The target is an SGNH/GDSL hydrolase family protein from Brucella, possibly a single domain of it: MVSIARDQGKQTVLLEPNPVSKPPRQAVLPYYVEALNNAAVLEGVRIVKHFAVITSLDKWEAGLSDGVHPGDEMYIAKAKREFSTVAEIIRQKL

The starting design is a 90-residue minibinder: GRDALRRFLLDVFDHLDDVVDEASPPDGPSVRDLLAGLKDLLRFLRRQFERAPDRPPDPEARPAIKEALAELRDQFIELVAEIKEKRRRR

Backbone model:
């Protein structure tokens, strides 16, 4: 799972990867998420808590279309979460 | 109806580049980059709504996708208006 912010070559906002329900990635992602959050704290960078929020939901696996990709409802929630965070950062800079 | 909403949303996205350029002065690159990121997020959500027939959106999710696009479009326009108002006061 790759953060959208990382792919742009600038780190203005970090994104937690989307959880998956397929091995081996399901088992290793929590460790990657932990490392990413530690880096965000160390660097003072905002991070959008996709993994944490999604995995806290009962039966979150049903929101994946094929065990890997978000279905439409999960993706809508992710888009709203990202938009809200980025809009807040922009407003803080005004 | 539904065709009118779809056409309205398409028209909004067709003009997003102009809106971002108008709101993003040359001396504010981090705000410009963040606005461009929000625009790209909206384009990606719109693409999910318009996905080709061989992989259409879940029929039960279509109204939610339309609502999300309209809601986020309104929030984007409001955010740009806030940016313009703050810069005008300077």
């Amino acid at each position: 799972m790759v953060s959208i912010a990382r792919d742009q070559g600038k780190q203005t906002v970090l994104l937690e990867p989307n959880p998956v329900s397929k091995p081996p990635r399901q088992a290793v992602l929590p460790y990657y998420v932990e490392a990413l959050n530690n880096a965000a704290v160390l660097e003072g960078v905002r991070i959008v808590k996709h993994f944490a929020v999604i995995t806290s939901l009962d039966k979150w696996e049903a929101g994946l279309s094929d065990g890997v990709h978000p279905g439409d409802e999960m993706y809508i929630a992710k888009a709203k979460r990202e938009f809200s965070t980025v809009a807040e950062i922009i407003r803080q800079k005004l | 109806g539904r065709d009118a909403l779809r056409r309205f949303l398409l028209d909004v996205f067709d003009h997003l580049d102009d809106v971002v350029d108008e709101a993003s002065p040359p001396d504010g690159p981090s705000v410009r980059d963040l606005l461009a990121g929000l625009k790209d997020l909206l384009r990606f959500l719109r693409r999910q709504f318009e996905r080709a027939p061989d992989r259409p959106p879940d029929p039960e999710a279509r109204p939610a996708i339309k609502e999300a696009l309209a809601e986020l479009r309104d929030q984007f326009i409001e955010l740009v208006a806030e940016i313009k108002e703050k810069r005008r006061r300077r």

The site follows a helical stretch of the target from Asp72 to Lys93. Tyr75, Ile76, Ala79, Phe83, Val86 and Ile90 form a largely hydrophobic stripe, bordered by charged residues such as Glu73, Lys80, Glu82 and Arg91. Nearby lie the target's N-terminal segment and the loop around Ser65. The binder rests its second and third helices along the stripe. All structures and binding outcomes here come from prediction, and none has been measured.

The first mutant combines p.Ser30Lys and p.Leu35Val in the binder's second helix, where Ser30 grazes target Lys93 and Leu35 rests against target Ile90. Predicted affinity is much lower than for the starting design. No reliable pose emerges, so contacts cannot explain the drop. Valine's shorter reach and repulsion between lysines are both plausible causes.

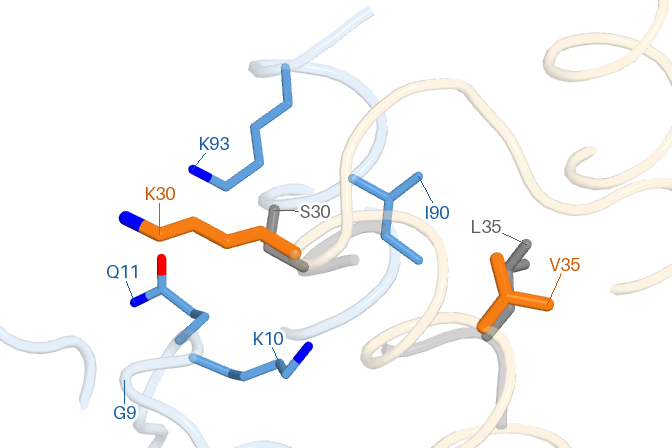
The p.Ser30Lys and p.Leu35Val substitutions, with old side chains in gray, new ones in orange, and target residues, including Ile90 and Lys93, in blue. Throughout, dashed lines are the polar contacts of just the one model drawn; the text counts only contacts that most of the models share.

In the third helix, p.Ala64Arg replaces an alanine that only brushes target Ile76. Predicted affinity is higher, and this mutant becomes the running best. Arg64 forms a salt bridge with target Glu73, and binder Leu45 gains contact with target Ala79. The long, positive side chain probably helps by reaching an acid that alanine cannot use.

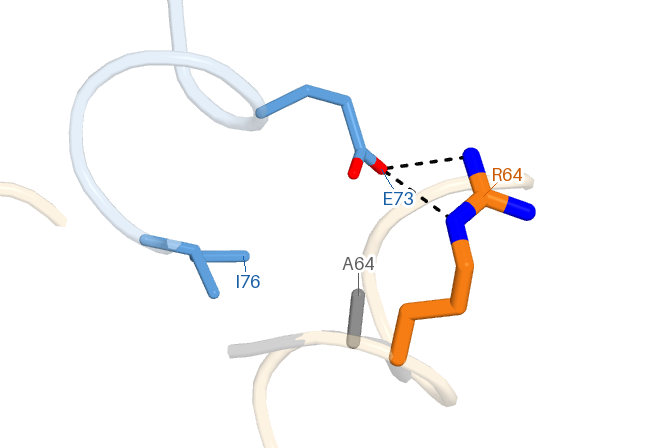
The p.Ala64Arg substitution beside target Glu73 and Ile76.

Farther along that helix, p.Glu71Pro changes a glutamate that pairs with target Lys80. Against the running best, predicted affinity falls sharply. Proline hardly reaches the lysine, although the backbone of binder Ala68 picks up a hydrogen bond to it. The likely costs are the missing salt bridge and the strain of proline within a helix.

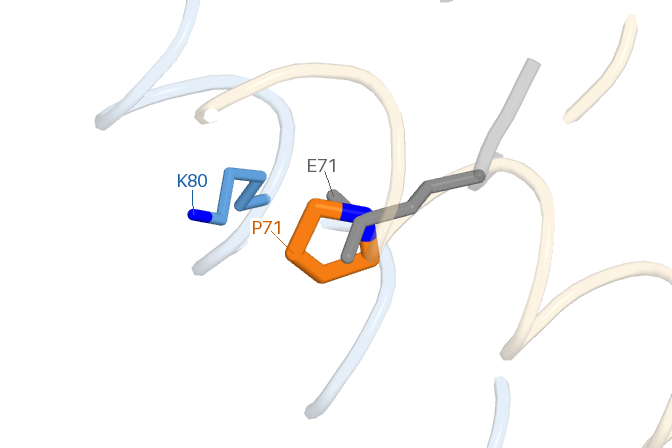
The p.Glu71Pro substitution beside target Lys80.

The next mutant carries p.Leu35Arg and p.Leu41Lys in the second helix. Leu35 touches target Ile90, while Leu41 sits against target Ala79, Glu82 and Phe83. Predicted affinity is far lower, and the binder cannot be placed with confidence. Putting charges against the hydrophobic stripe is probably costly, though neither substitution is tested alone.

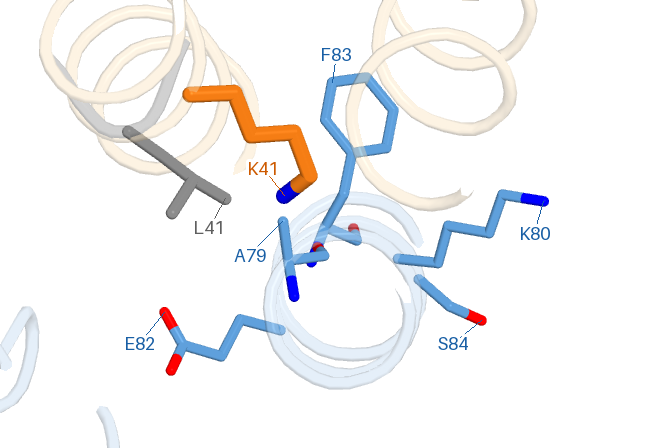
The p.Leu41Lys substitution laid onto the earlier pose, near target Ala79, Glu82 and Phe83.

With p.Arg64Phe, an aromatic ring replaces the arginine paired with target Glu73. The result is a much lower predicted affinity. Phe64 still lies against the glutamate but cannot complement its charge, and binder Ile83 loses target Ile90. Since arginine outperforms both alanine and phenylalanine, charge seems to matter more here than bulk.

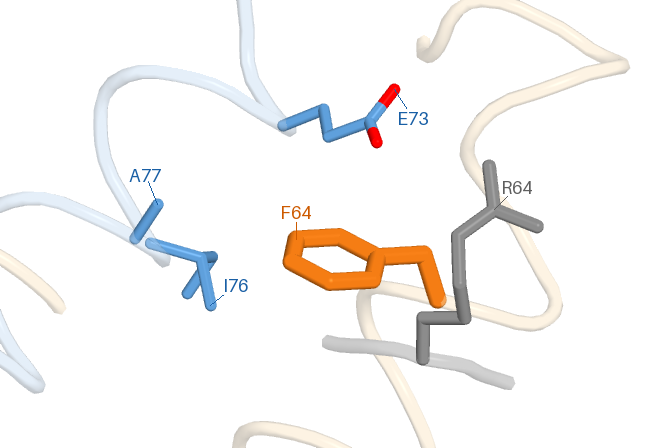
The p.Arg64Phe substitution near target Glu73 and Ile76, with the old binder laid onto the new pose.

The pair p.Phe49Val and p.Leu79Val spans both contact helices. Phe49, in the second, touches target Asp72 and Ile76, and Leu79, in the third, touches target Ala87, Ile90 and Arg91. Predicted affinity drops steeply, with no dependable pose to inspect. Valine is smaller and less suited to helices than either residue, so packing may suffer at either end of the stripe.

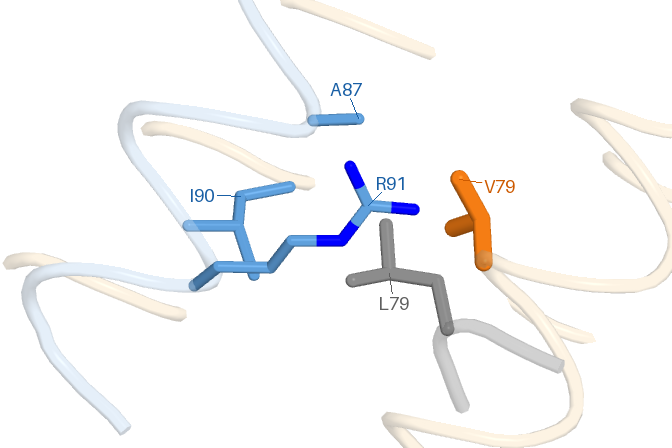
The p.Leu79Val substitution beside target Ala87, Ile90 and Arg91.

In the second helix, p.Leu34Asn comes with p.Leu38Tyr. Leu34 covers target Val86, Ile90 and Lys93, and Leu38 covers target Phe83 and Val86. This mutant has far lower predicted affinity and adopts a different pose. Asn34 keeps only Lys93, while Tyr38 meets target Gln11, Ile89, Ile90 and Lys93 and hydrogen bonds to the Ile89 backbone. These contacts apparently do not replace the leucines' coverage of the stripe's center.

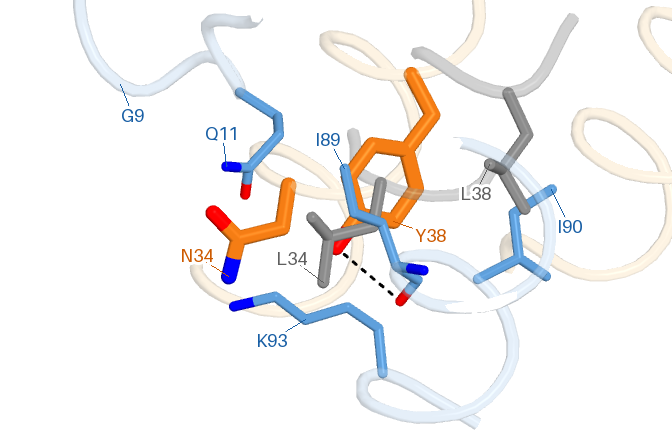
The p.Leu34Asn and p.Leu38Tyr substitutions near target Gln11, Ile89, Ile90 and Lys93, with the old binder laid onto the new pose.

Another mutant joins p.Leu41Phe to p.Leu72Met. Leu41 contacts target Ala79, Glu82 and Phe83, while Leu72, in the third helix, contacts target Lys80 and Phe83. Predicted affinity rises, and both substitutions join Arg64 in the running best. In a shifted pose, Phe41 lies against target Glu82, Phe83 and Val86, and Met72 adds target Ala79 to the leucine's partners. Binder Phe44 now reaches target Val2 and Leu15, although binder Leu35 leaves target Ile90. A broad ring and a flexible methionine may fit better around Phe83, but their contributions cannot be separated.

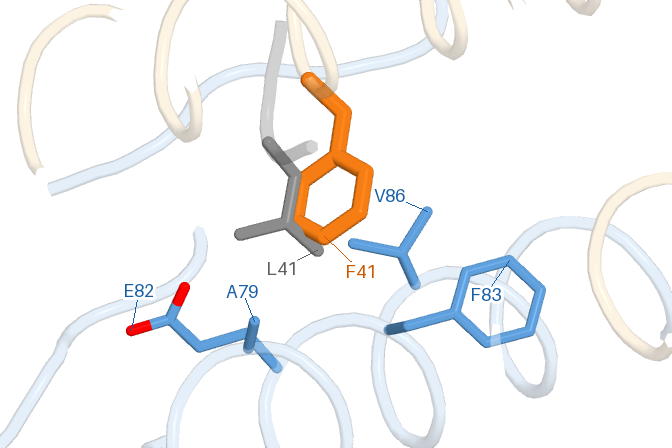
The p.Leu41Phe substitution near target Glu82, Phe83 and Val86, with the old binder laid onto the new pose.

Next come p.Arg55Ala and p.Met72Ile. Arg55, in the loop between the contact helices, touches target Ser65 and Asp66 and hydrogen bonds to the Ser65 backbone. Met72 touches target Ala79, Lys80 and Phe83. Predicted affinity is much lower. The pose shifts and Ala55 has no lasting contact, while Ile72 keeps methionine's partners. Losing the loop's hold is a likely cause, though branched isoleucine could also fit less well.

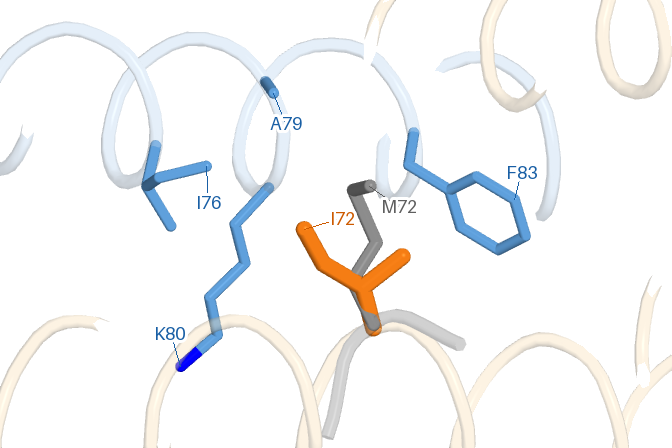
The p.Met72Ile substitution beside target Ala79, Lys80 and Phe83.

The substitution p.Leu34Tyr enlarges a leucine that now rests on target Ile90 and Lys93. A large fall in predicted affinity follows. Tyr34 keeps those partners and adds target Val86 and Ile89, but the pose moves, separating binder Phe41 from target Val86 and binder Phe44 from target Val2. The ring may be making room for itself at the expense of packing farther along the helix.

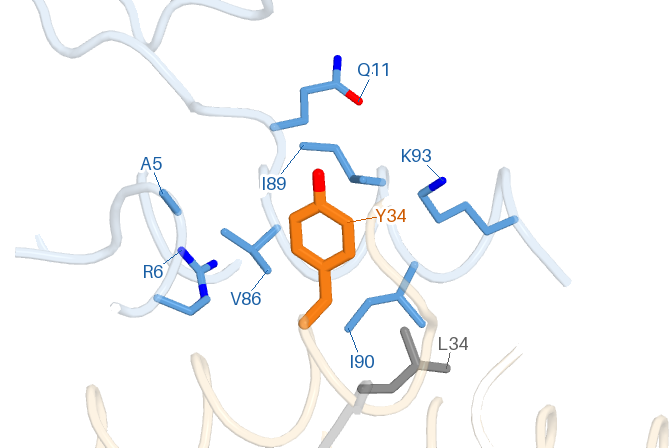
The p.Leu34Tyr substitution beside target Val86, Ile89, Ile90 and Lys93.

In the same helix, p.Phe41His is paired with p.Leu45Met. Phe41 contacts target Glu82, Phe83 and Val86, while Leu45 touches target Ala79 and hydrogen bonds through its backbone to target Tyr75. Predicted affinity ends up far lower. In a shifted pose, His41 touches target Ile4 and hydrogen bonds to target Glu82 but leaves Phe83 and Val86. Met45 lies against Tyr75 and Ala79 without the backbone bond. Reduced hydrophobic coverage at position 41 is a plausible cause, though methionine may contribute.

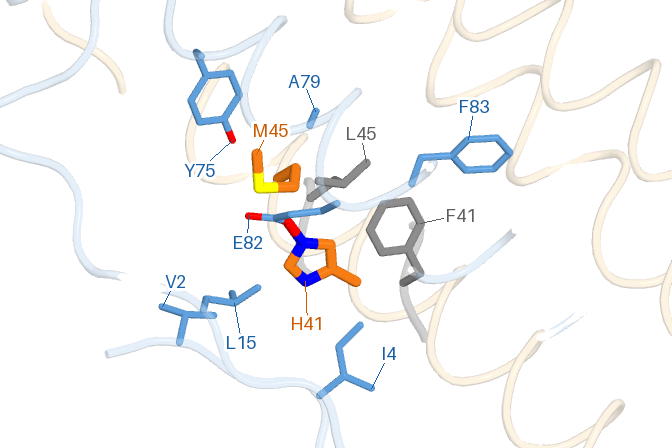
The p.Phe41His and p.Leu45Met substitutions near target Ile4, Tyr75, Ala79, Glu82 and Phe83.

The following mutant combines p.Leu34Tyr with p.Phe44His, also in the second helix. Leu34 touches target Ile90 and Lys93, and Phe44 touches target Val2 and Leu15. Predicted affinity is higher, and the running best takes on both substitutions. Tyr34 lies against target Asp7, Ile90, Lys93 and Leu94, hydrogen bonding to Asp7 and the Lys93 backbone. His44 retains Val2 and hydrogen bonds to target Glu82, while binder Arg55 gains a salt bridge with target Asp72. Because the same tyrosine fares poorly alone, its effect appears to depend on His44, which may favor a placement that accommodates the ring. His44 is not tested by itself.

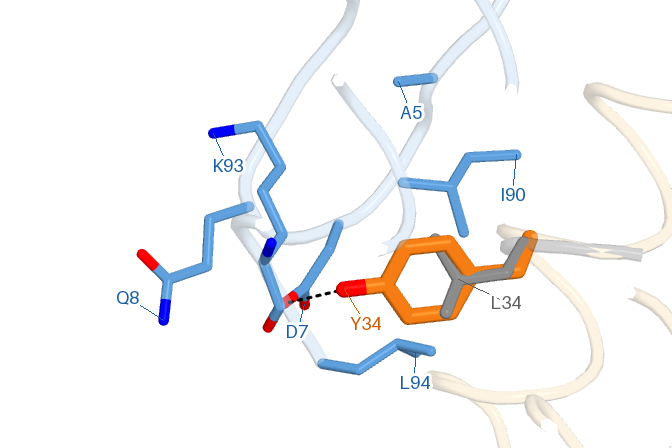
The p.Leu34Tyr substitution beside target Asp7, Ile90, Lys93 and Leu94.

The substitutions p.Asp40Gly and p.Leu45Gln also fall in the second helix. Asp40 forms a salt bridge with target Arg6, and Leu45 still contacts target Ala79 and, through its backbone, Tyr75. Together they give much lower predicted affinity. Gly40 makes no steady contact, and Gln45 keeps Ala79 and hydrogen bonds to target Glu82 but loses the Tyr75 bond. The missing charge pair, glycine's flexibility and a polar group on the stripe could each be responsible.

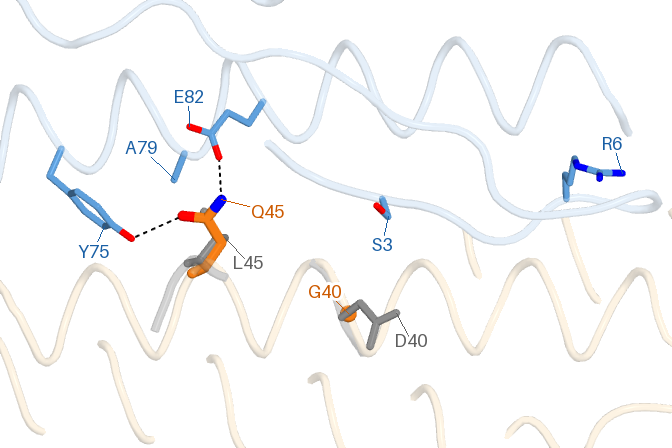
The p.Asp40Gly and p.Leu45Gln substitutions near target Arg6, Tyr75, Ala79 and Glu82.

On its own, p.Arg55Ala shortens the loop arginine, which now touches target Ser65 and Gly71, hydrogen bonds to the target's Pro70 backbone and pairs with its Asp72. Predicted affinity is sharply lower. Alanine merely grazes Ser65. This single substitution isolates the arginine's contribution and suggests that it anchors this end of the interface.

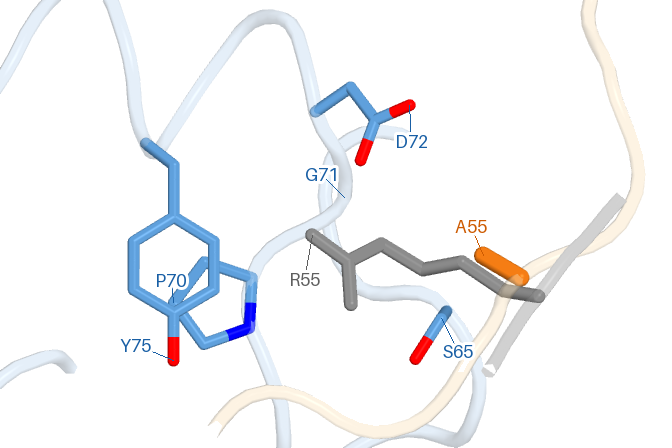
The p.Arg55Ala substitution beside target Ser65, Pro70, Gly71 and Asp72.

Another second-helix mutant carries p.Leu45Gln and p.Gln48Thr. Leu45 touches target Ala79 and bonds through its backbone to target Tyr75, which Gln48 only skims. Predicted affinity comes out far lower. Gln45 stays on Ala79 without the backbone bond, and Thr48 settles against Tyr75. The pose shifts, and binder His44 loses its hydrogen bond to target Glu82. Both Gln45 mutants point toward a preference for leucine, although each carries a second change.

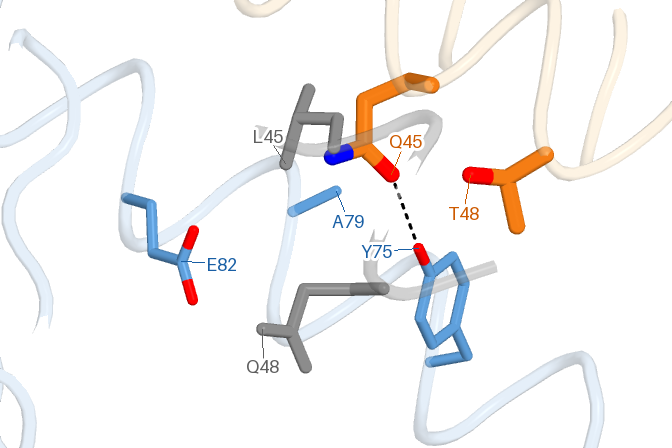
The p.Leu45Gln and p.Gln48Thr substitutions near target Tyr75, Ala79 and Glu82.

The pair p.His15Glu and p.Ile65Thr changes a first-helix histidine with no persistent target contact and a third-helix isoleucine lying against target Asp72 and Glu73. Predicted affinity is much lower. Thr65 touches target Ile76 instead, and Glu15 remains unengaged. As the pose shifts, binder Phe41 loses target Val86 and binder His44 loses target Val2. The smaller, polar threonine may seat the helix differently, though an indirect effect of Glu15 remains possible.

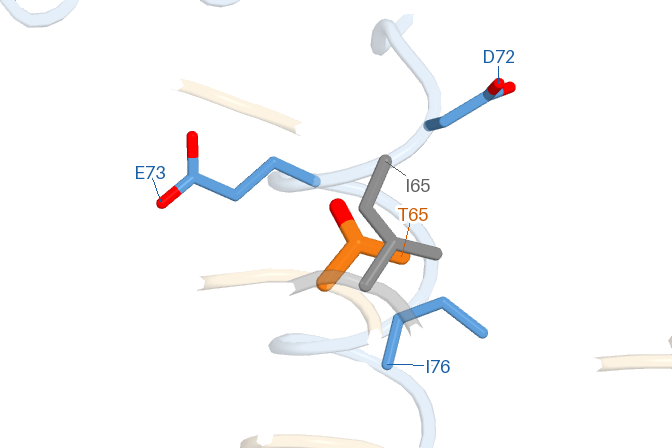
The p.Ile65Thr substitution beside target Asp72, Glu73 and Ile76.

The best design overall carries p.Leu34Tyr, p.Leu41Phe, p.Phe44His, p.Ala64Arg and p.Leu72Met. Its interface is confidently modelled, and its predicted affinity is far higher than that of the starting design. Its sequence is: GRDALRRFLLDVFDHLDDVVDEASPPDGPSVRDYLAGLKDFLRHLRRQFERAPDRPPDPEARPRIKEALAEMRDQFIELVAEIKEKRRRR

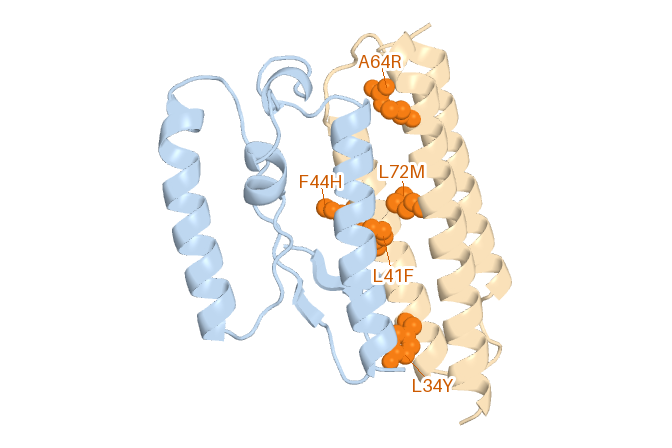
The whole final complex, with the target in pale blue, the binder in pale orange and side chains that differ from the start as orange spheres.

The predictions favor a binder that covers the target's stripe with sizeable hydrophobic side chains. Binder Phe41, Met72, Phe76 and Leu79 surround target Phe83, binder Leu45 covers target Ala79, and binder Leu38 and Ile83 meet target Ile90. Binder Ile65 sits against the stripe's acidic end. Some of these roles rest on modelled contacts alone, and the others on paired substitutions.

Around that core, the predictions favor complementary charges. The clearest cases are binder Arg55, Arg64 and Glu71, facing target Asp72, Glu73 and Lys80 respectively, each supported by a single substitution. Binder Asp40 and Glu82 likewise pair with target Arg6 and Arg91. Polar rings are favored as a pair at binder positions 34 and 44, where tyrosine and histidine reach target Asp7 and Glu82.

The predictions argue against proline at binder position 71, removing the arginine at 55 or 64, and introducing Tyr34 without His44. Less directly, they also disfavor charged, polar or smaller replacements in the hydrophobic core. A new hydrogen bond or extra packing often accompanies lower predicted affinity when the pose moves, so each local gain should be weighed against what the rest of the interface loses.